# Fitting an antibody to a zinc-binding protein from Methanocalculus

The target is a zinc-binding protein from Methanocalculus, or possibly one domain of it: MSYTIITCSGISNTGKLTTRSAALLYQRCAGEIDCCIPATRECEVIDEVLRHTEELLILDGCTDCCALKKIHHLQRRPDHHIIATECGIVKNGMKEPTFSEIEELTAVIQKRIKRG

The starting binder is an antibody Fv, with heavy-chain and light-chain variable domains: VH: EVQLQQSGPELVKPGASVKVSCKASGYIFTSANMYWVKQNHGESLEWIAYIYPIADVAFYNQKFQGKATVTLDKSSSTAFMHLNSLTSEDSAVYYCARDTDDDEFWGQGTLVTVSA VL: QAVVTQESALTTSPGETVTLTCRSSTGAVATEYTVNWVQEKPDHLFSGLIGVNSNRFPGVPARFSGSLTGDKAVLTITGAQTEDEAIYFCALDDGRNIVFGGGTKLTVL

Backbone model:
Amino acid sequence: MSYTIITCSGISNTGKLTTRSAALLYQRCAGEIDCCIPATRECEVIDEVLRHTEELLILDGCTDCCALKKIHHLQRRPDHHIIATECGIVKNGMKEPTFSEIEELTAVIQKRIKRG
Amino acid sequence: EVQLQQSGPELVKPGASVKVSCKASGYIFTSANMYWVKQNHGESLEWIAYIYPIADVAFYNQKFQGKATVTLDKSSSTAFMHLNSLTSEDSAVYYCARDTDDDEFWGQGTLVTVSA
Amino acid sequence: QAVVTQESALTTSPGETVTLTCRSSTGAVATEYTVNWVQEKPDHLFSGLIGVNSNRFPGVPARFSGSLTGDKAVLTITGAQTEDEAIYFCALDDGRNIVFGGGTKLTVL
Repeated sequence: MSYTIITCSGISNTGKLTTRSAALLYQRCAGEIDCCIPATRECEVIDEVLRHTEELLILDGCTDCCALKKIHHLQRRPDHHIIATECGIVKNGMKEPTFSEIEELTAVIQKRIKRG
Repeated sequence: EVQLQQSGPELVKPGASVKVSCKASGYIFTSANMYWVKQNHGESLEWIAYIYPIADVAFYNQKFQGKATVTLDKSSSTAFMHLNSLTSEDSAVYYCARDTDDDEFWGQGTLVTVSA
Repeated sequence: QAVVTQESALTTSPGETVTLTCRSSTGAVATEYTVNWVQEKPDHLFSGLIGVNSNRFPGVPARFSGSLTGDKAVLTITGAQTEDEAIYFCALDDGRNIVFGGGTKLTVL
């Protein structure tokens, strides 16, 4: 079972958190995560990645749901959709995410992937 | 208690449009996803659309693109499905369903009859 | 689009174990789909039973279990009861489309 993670990757603390948490998971879970790609990439590039995707995780920083909306444009529903602010992480401007926040979001993602 | 209350039966003429409502109660409307299903006379089921209320986006079965449109009113916790250009083949019972990883609840169904 | 095939009808007796199957025309169910099972009782009463292949929803009796094997999804009712008389649909989800099977009418005599 291989996963692709698509991240919001916005400039808010929670957007940056999606990027940081995906990067940590890619390091930590080698062999389970094939690809991490930001939603800011071109639709053609994302669509090519999706053609080879078994499991799709969409990671959004907040309820603006920028990553989900990008994938909606490509007509693919995620297998998992996680929103950092719905996991108890507070949106706080453009500050850098803390290590504690990164670990917390990473743990939520790992638990969700294992349920599957 | 989760409830999905659908609007009453509709008797309409070919070429007309109809609007079916699905009022949710007993949970936070944006905390769960929804989908719409058509039950044909032969009892077969067809998926119409899958909706993420938190992002206000809907994914459609290609067969129903242009036939069905889903809209949401978050303030009243109500989803609407619009069917246009009705023909006798659109005569069916239509259901909304609330979908999460942990449970699934269905509305009572709305009978739509298209008759000359 | 995939064609999802179920037994059209099955008959069992109270206390017996019955197995309902669900197959896809497009390939291996275990690797390509997430499977849900839904029960329709008389008067168009639909209830979710199983989500994410094998997760029994709250309030669903323990006699219901879902599983996947290579080319099919399986719903097992261990010790069927008269109230289990219903139509059972599987729904296969490949991330782009959801396709329902034709439904299995279970009779418990």

The site on the target includes a helical stretch from L68 to L74, the loop from Q75 to D79, and the strand carrying H80 and I83, with T63, C65 and E86 nearby. The antibody meets it mainly through heavy-chain CDR-H2 and light-chain CDR-L3. Residues are numbered sequentially along each chain, not by an antibody numbering scheme.

All structures and binding effects here come from computation, not measurement. Each trial makes one or two replacements in the working design, the best one so far, and is judged against it.

## CDR-L3 and the target loop

What does light-chain I98L do? The isoleucine rests against target R77. With leucine in its place, predicted binding is weaker, and the position has no lasting contact with the target. The two residues are equally large and hydrophobic, but isoleucine branches closer to the backbone, which probably puts its carbons where the arginine can lean on them.

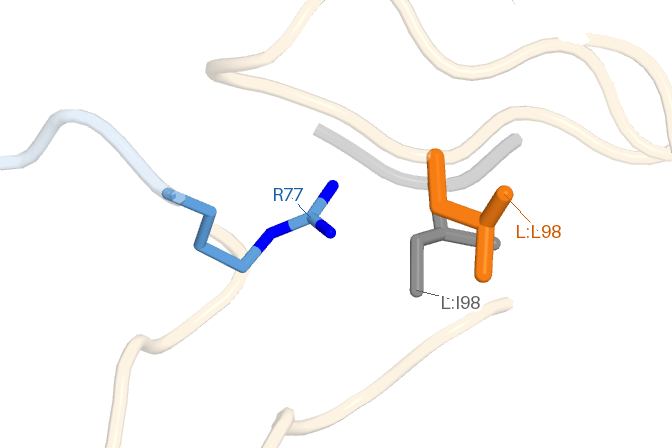
Light-chain I98L beside target R77, with the old side chain in gray, the new one in orange and target residues in blue. Dashes in these pictures mark polar contacts in a single prediction; the discussion ignores those that don't recur across predictions.

How does light-chain R96T fare? The arginine hydrogen-bonds to the backbone of target Q75 and lies against target R76, despite their shared positive charge. The replacement is computed to be unfavorable. Threonine only grazes target Q75, R76 and R77. It removes the like-charge pairing, but seems too short to keep the hydrogen bond and packing that came with it.

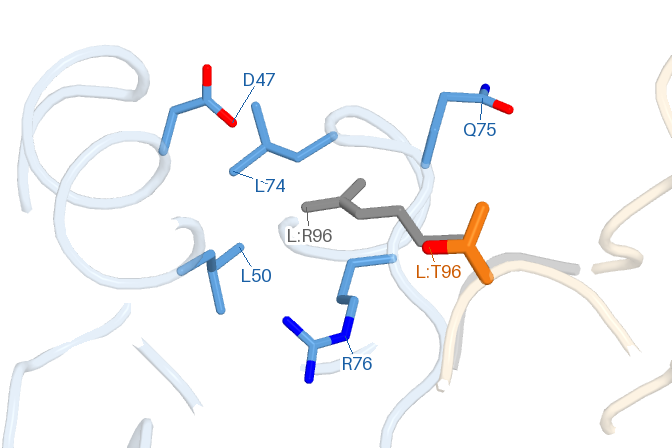
Light-chain R96T, shown with target D47, L50, L74, Q75 and R76.

What about light-chain D93Y, at an aspartate that forms a salt bridge with target R77? This variant is predicted to bind far worse, and it cannot be placed on the target with confidence. There are therefore no new contacts to interpret. Plausibly, a bulky neutral ring both deprives the arginine of its countercharge and crowds the space it occupies.

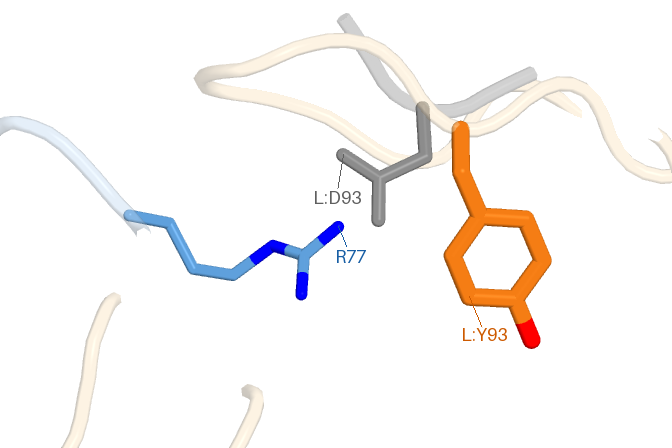
Light-chain D93Y, shown with target R77.

## CDR-H2 along the helix and loop

Does heavy-chain A58T make a difference? The alanine uses its backbone to hydrogen-bond with target H72. The replacement is predicted to be helpful, and T58 joins the working design. Threonine makes the same backbone bond and adds no contact, so the interface does not explain the gain. One possibility is that threonine, which favors an extended backbone, steadies this part of the antibody.

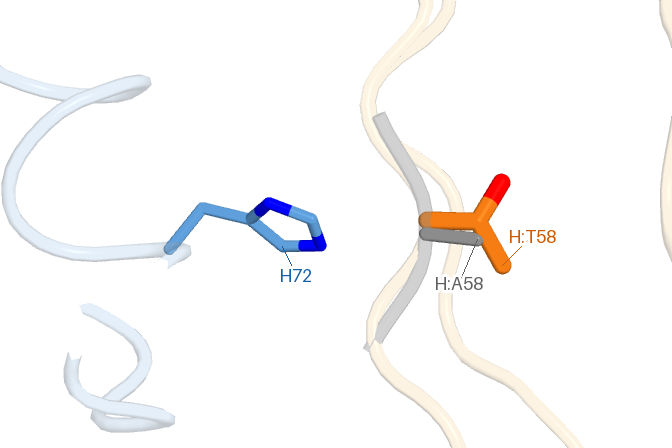
Heavy-chain A58T, shown with target H72.

What happens when heavy-chain Y50D and F59N are made together? Y50 sits against target R77, while F59 spreads across target H72, Q75, R76 and R77. Predicted binding is much weaker, and no reliable binding arrangement emerges. Aspartate might look like a good partner for arginine, but two broad rings have given way to small polar groups, probably removing much of the surface the target loop rests on. The loss cannot be assigned to either replacement alone.

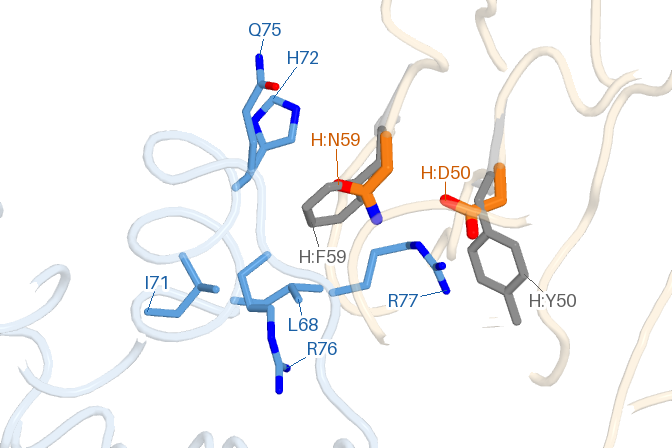
Heavy-chain Y50D and F59N, laid onto the earlier design's pose, with target L68, I71, H72, Q75, R76 and R77.

## CDR-H3 and CDR-L2

Where do heavy-chain D101E and light-chain N53D lead? Neither original residue is in steady contact with the target. The pair is predicted to bind more tightly, and both replacements are carried forward. Heavy-chain E101 now touches target H80 and hydrogen-bonds to it, presumably because glutamate reaches one carbon farther than aspartate. Light-chain D53 still makes no steady contact. The new bond is a tempting explanation, but this trial cannot divide the credit between the two changes.

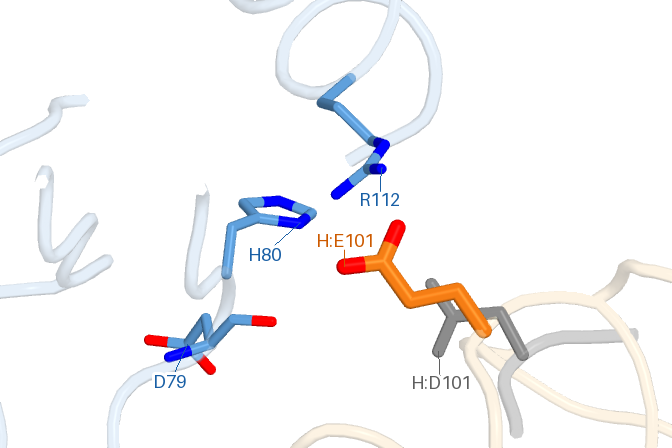
Heavy-chain D101E, shown with target D79, H80 and R112.

## Around heavy-chain position 52

How does the interface respond to heavy-chain Y52W? The tyrosine nestles against target L68, R77 and P78. Tryptophan is computed to be strongly unfavorable. Yet it keeps all three contacts and also packs against target H81 and hydrogen-bonds to it. Elsewhere, heavy-chain F59 loses touch with target Q75. The larger ring may shift the surrounding fit, although the contacts do not account for so large a drop. More contacts at one residue need not mean a better interface.

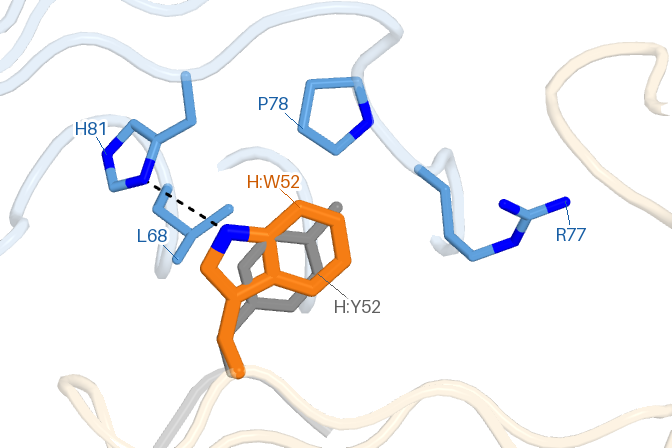
Heavy-chain Y52W, shown with target L68, R77, P78 and H81.

And heavy-chain Y52V combined with D102L? Y52 has the same three partners. D102, which forms a salt bridge with target R115 in the starting design, only brushes it in the working design. This variant is predicted to bind more weakly. Leucine likewise just skims R115, while valine keeps target L68 but loses R77 and P78. Heavy-chain V57 also comes away from target L68, and F59 from target Q75. The contact changes point toward position 52, though D102L may contribute.

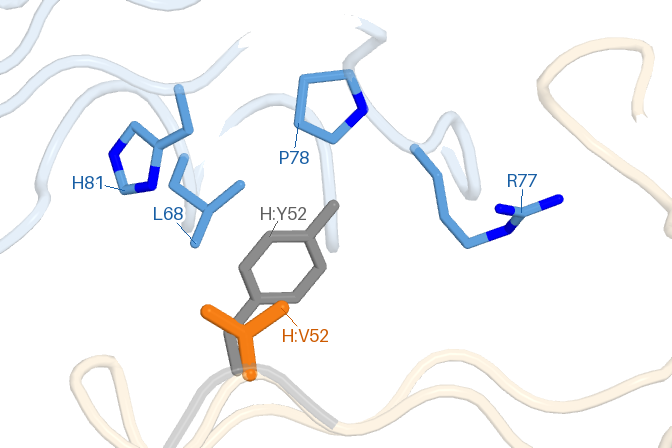
Heavy-chain Y52V, shown with target L68, R77, P78 and H81.

What does heavy-chain Y52N do by itself to the spot between target L68, R77 and P78? It is predicted to be harmful. Like valine, asparagine reaches only L68, and the same neighboring contacts of heavy-chain V57 and F59 disappear. A small hydrophobic residue and a small polar one thus leave the same gap. Taken with tryptophan, they suggest that this position needs a close match in size and shape, which tyrosine supplies.

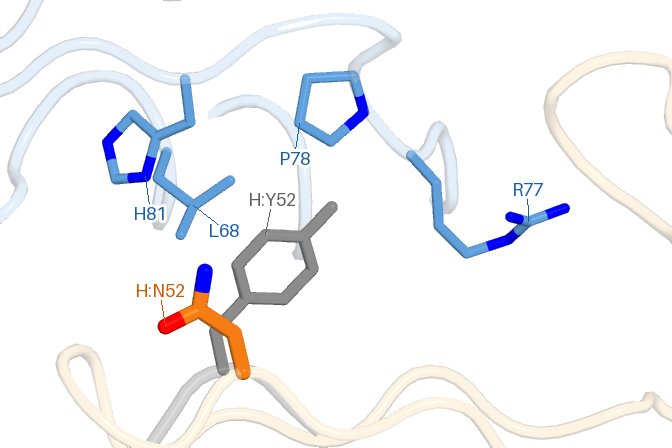
Heavy-chain Y52N, shown with target L68, R77, P78 and H81.

## Light-chain positions 95 to 97

What comes of light-chain R96A? In the current working design, the arginine hydrogen-bonds to the backbones of target L74 and Q75 and still lies along target R76. Predicted binding is weaker with alanine, which retains only a glancing contact with Q75. As with threonine, relief from the neighboring positive charge apparently does not repay the lost bonds and packing.

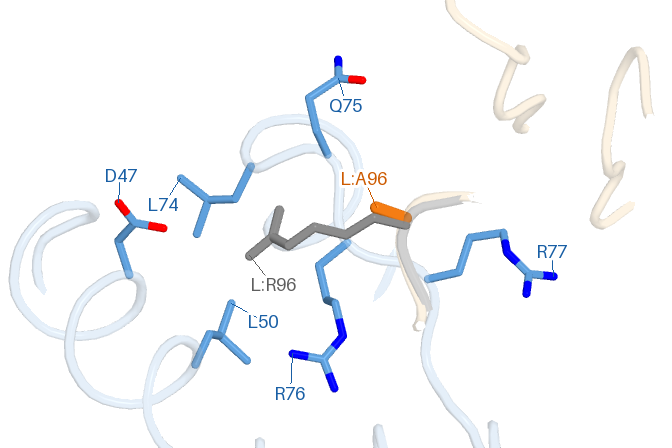
Light-chain R96A, shown with target D47, L50, L74, Q75, R76 and R77.

How does light-chain R96Q compare, with a fairly long, neutral side chain facing target L74, Q75 and R76? It is predicted to bind worse than the working design. Glutamine preserves the packing on R76 but makes neither backbone hydrogen bond, and heavy-chain F59 loses its contact with target Q75. All three replacements here give up the bonding to the target backbone. Arginine's reach and hydrogen-bond donors seem well suited to the carbonyl groups exposed where a helix ends.

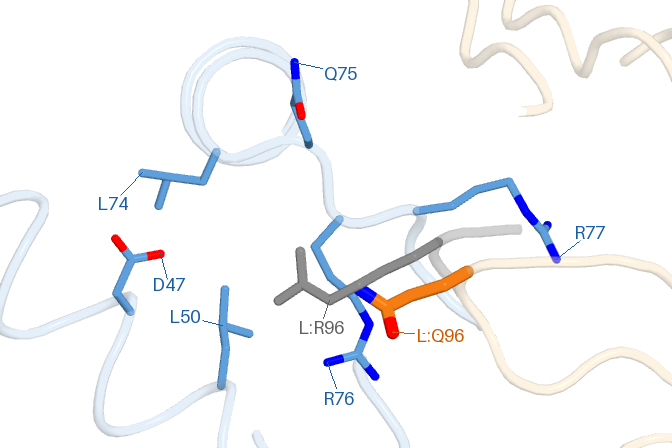
Light-chain R96Q, shown with target D47, L50, L74, Q75, R76 and R77.

What is the effect of light-chain G95K? The glycine makes a backbone-to-backbone hydrogen bond with target R77. The replacement is computed to be favorable, and K95 enters the working design. Lysine keeps that bond and now lies against target R76, R77 and D79, while heavy-chain V57 loses its contact with target L68. The added packing probably outweighs the cost of a positive charge near R77. The acidic D79 may soften that cost, though no salt bridge is seen.

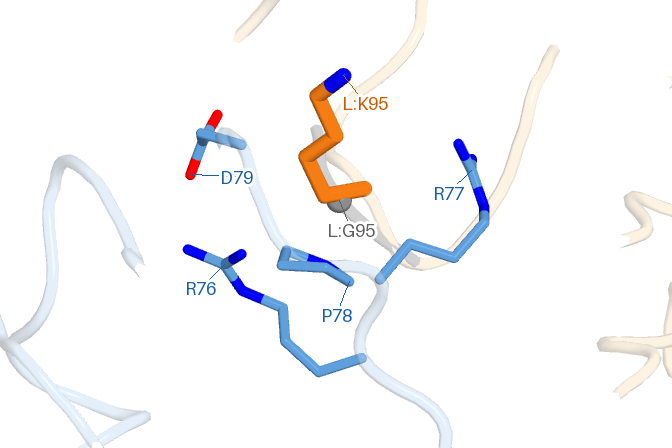
Light-chain G95K, shown with target R76, R77, P78 and D79.

What about light-chain N97F, where the asparagine makes only marginal contact with target R77? Predicted binding is essentially unchanged, and the working design keeps N97. Phenylalanine is just as loosely associated with R77. This side chain probably points away from the interface, giving a large ring little to do.

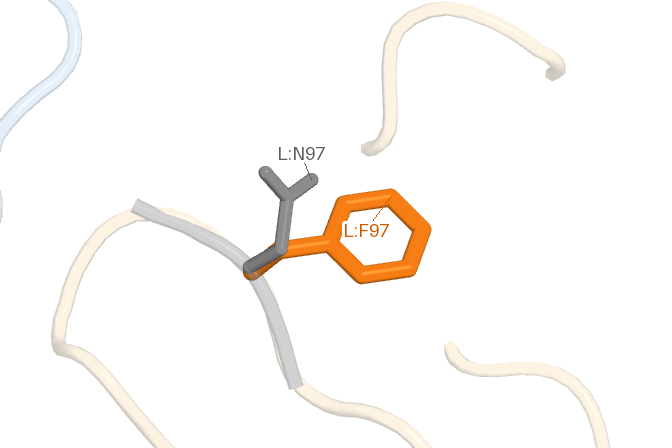
Light-chain N97F, with no target residue close enough to be drawn.

## Heavy-chain contacts with target H80 and R77

What follows from heavy-chain E101N, at the glutamate that hydrogen-bonds to target H80? The replacement is predicted to be harmless but no improvement, so E101 stays. Asparagine loses the bond and scarcely reaches H80. Neither that bond nor the negative charge appears essential here, which cautions against crediting the hydrogen bond for the earlier gain from heavy-chain D101E and light-chain N53D.

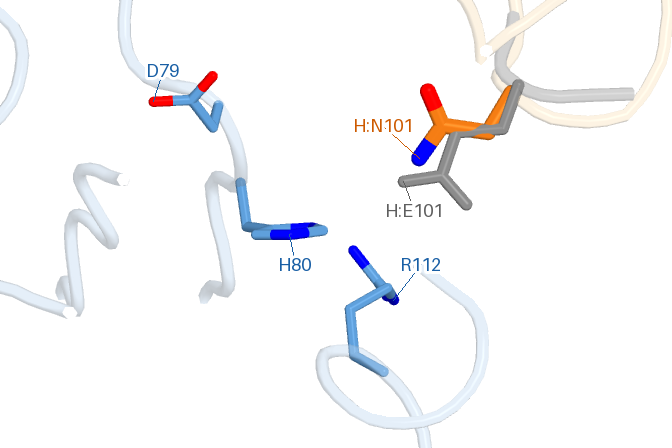
Heavy-chain E101N, shown with target D79, H80 and R112.

How does heavy-chain Y50G play out, given that the tyrosine ring lies against target R77? The variant is predicted to bind more weakly, so Y50 remains. Glycine makes no steady contact. Heavy-chain W47 now touches R77, but apparently does not make up for the missing ring. This fits the earlier double replacement that removed Y50, and suggests that the arginine benefits from an aromatic surface at this position.

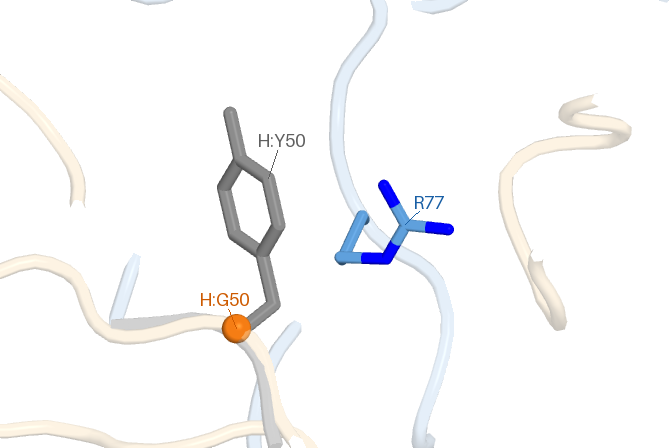
Heavy-chain Y50G, shown with target R77.

## What this target wants from a binder

The best design overall carries heavy-chain A58T and D101E with light-chain N53D and G95K. It is predicted to bind far better than the starting antibody, with a confidently modelled interface.

Its sequences are: VH: EVQLQQSGPELVKPGASVKVSCKASGYIFTSANMYWVKQNHGESLEWIAYIYPIADVTFYNQKFQGKATVTLDKSSSTAFMHLNSLTSEDSAVYYCARDTEDDEFWGQGTLVTVSA VL: QAVVTQESALTTSPGETVTLTCRSSTGAVATEYTVNWVQEKPDHLFSGLIGVDSNRFPGVPARFSGSLTGDKAVLTITGAQTEDEAIYFCALDDKRNIVFGGGTKLTVL

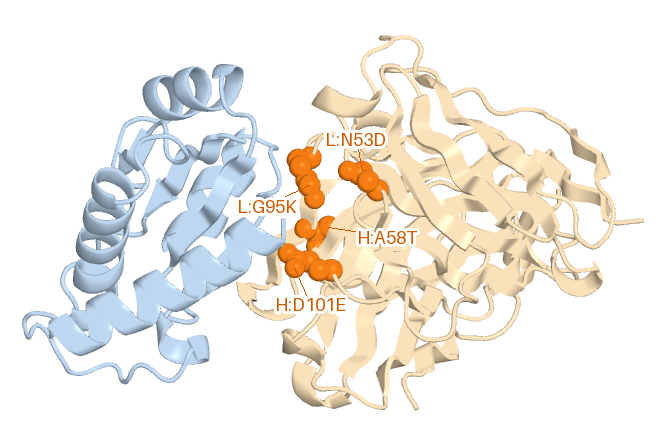
The whole final complex, with the target in pale blue, the binder in pale orange and side chains that differ from the start as orange spheres.

The predictions favor a binder that surrounds target R77. Light-chain D93 supplies a negative charge, light-chain I98 a branched hydrophobic surface, and heavy-chain Y50, Y52 and F59 aromatic rings, although F59 is never changed alone. At heavy-chain position 52, tyrosine is preferred over both smaller and larger residues.

Along the rest of the target loop, they favor long side chains: lysine at light-chain 95, which adds packing while keeping its backbone bond, and arginine at light-chain 96, which reaches the target backbone. Threonine is preferred to alanine at heavy-chain 58. Heavy-chain E101 and light-chain D53 are supported only as a pair, and heavy-chain 101 and light-chain 97 each tolerate a different residue. Heavy-chain I54, A55 and V57 cover the remaining patch around target T63, C65, K69, H72, I83 and E86, but their preferences are untested.

The predictions argue against stripping the rings or the countercharge from around target R77, enlarging heavy-chain Y52, and assuming that leucine can stand in for isoleucine. They also argue against removing a positive residue merely because it sits near a target arginine, when it also provides packing and hydrogen bonds.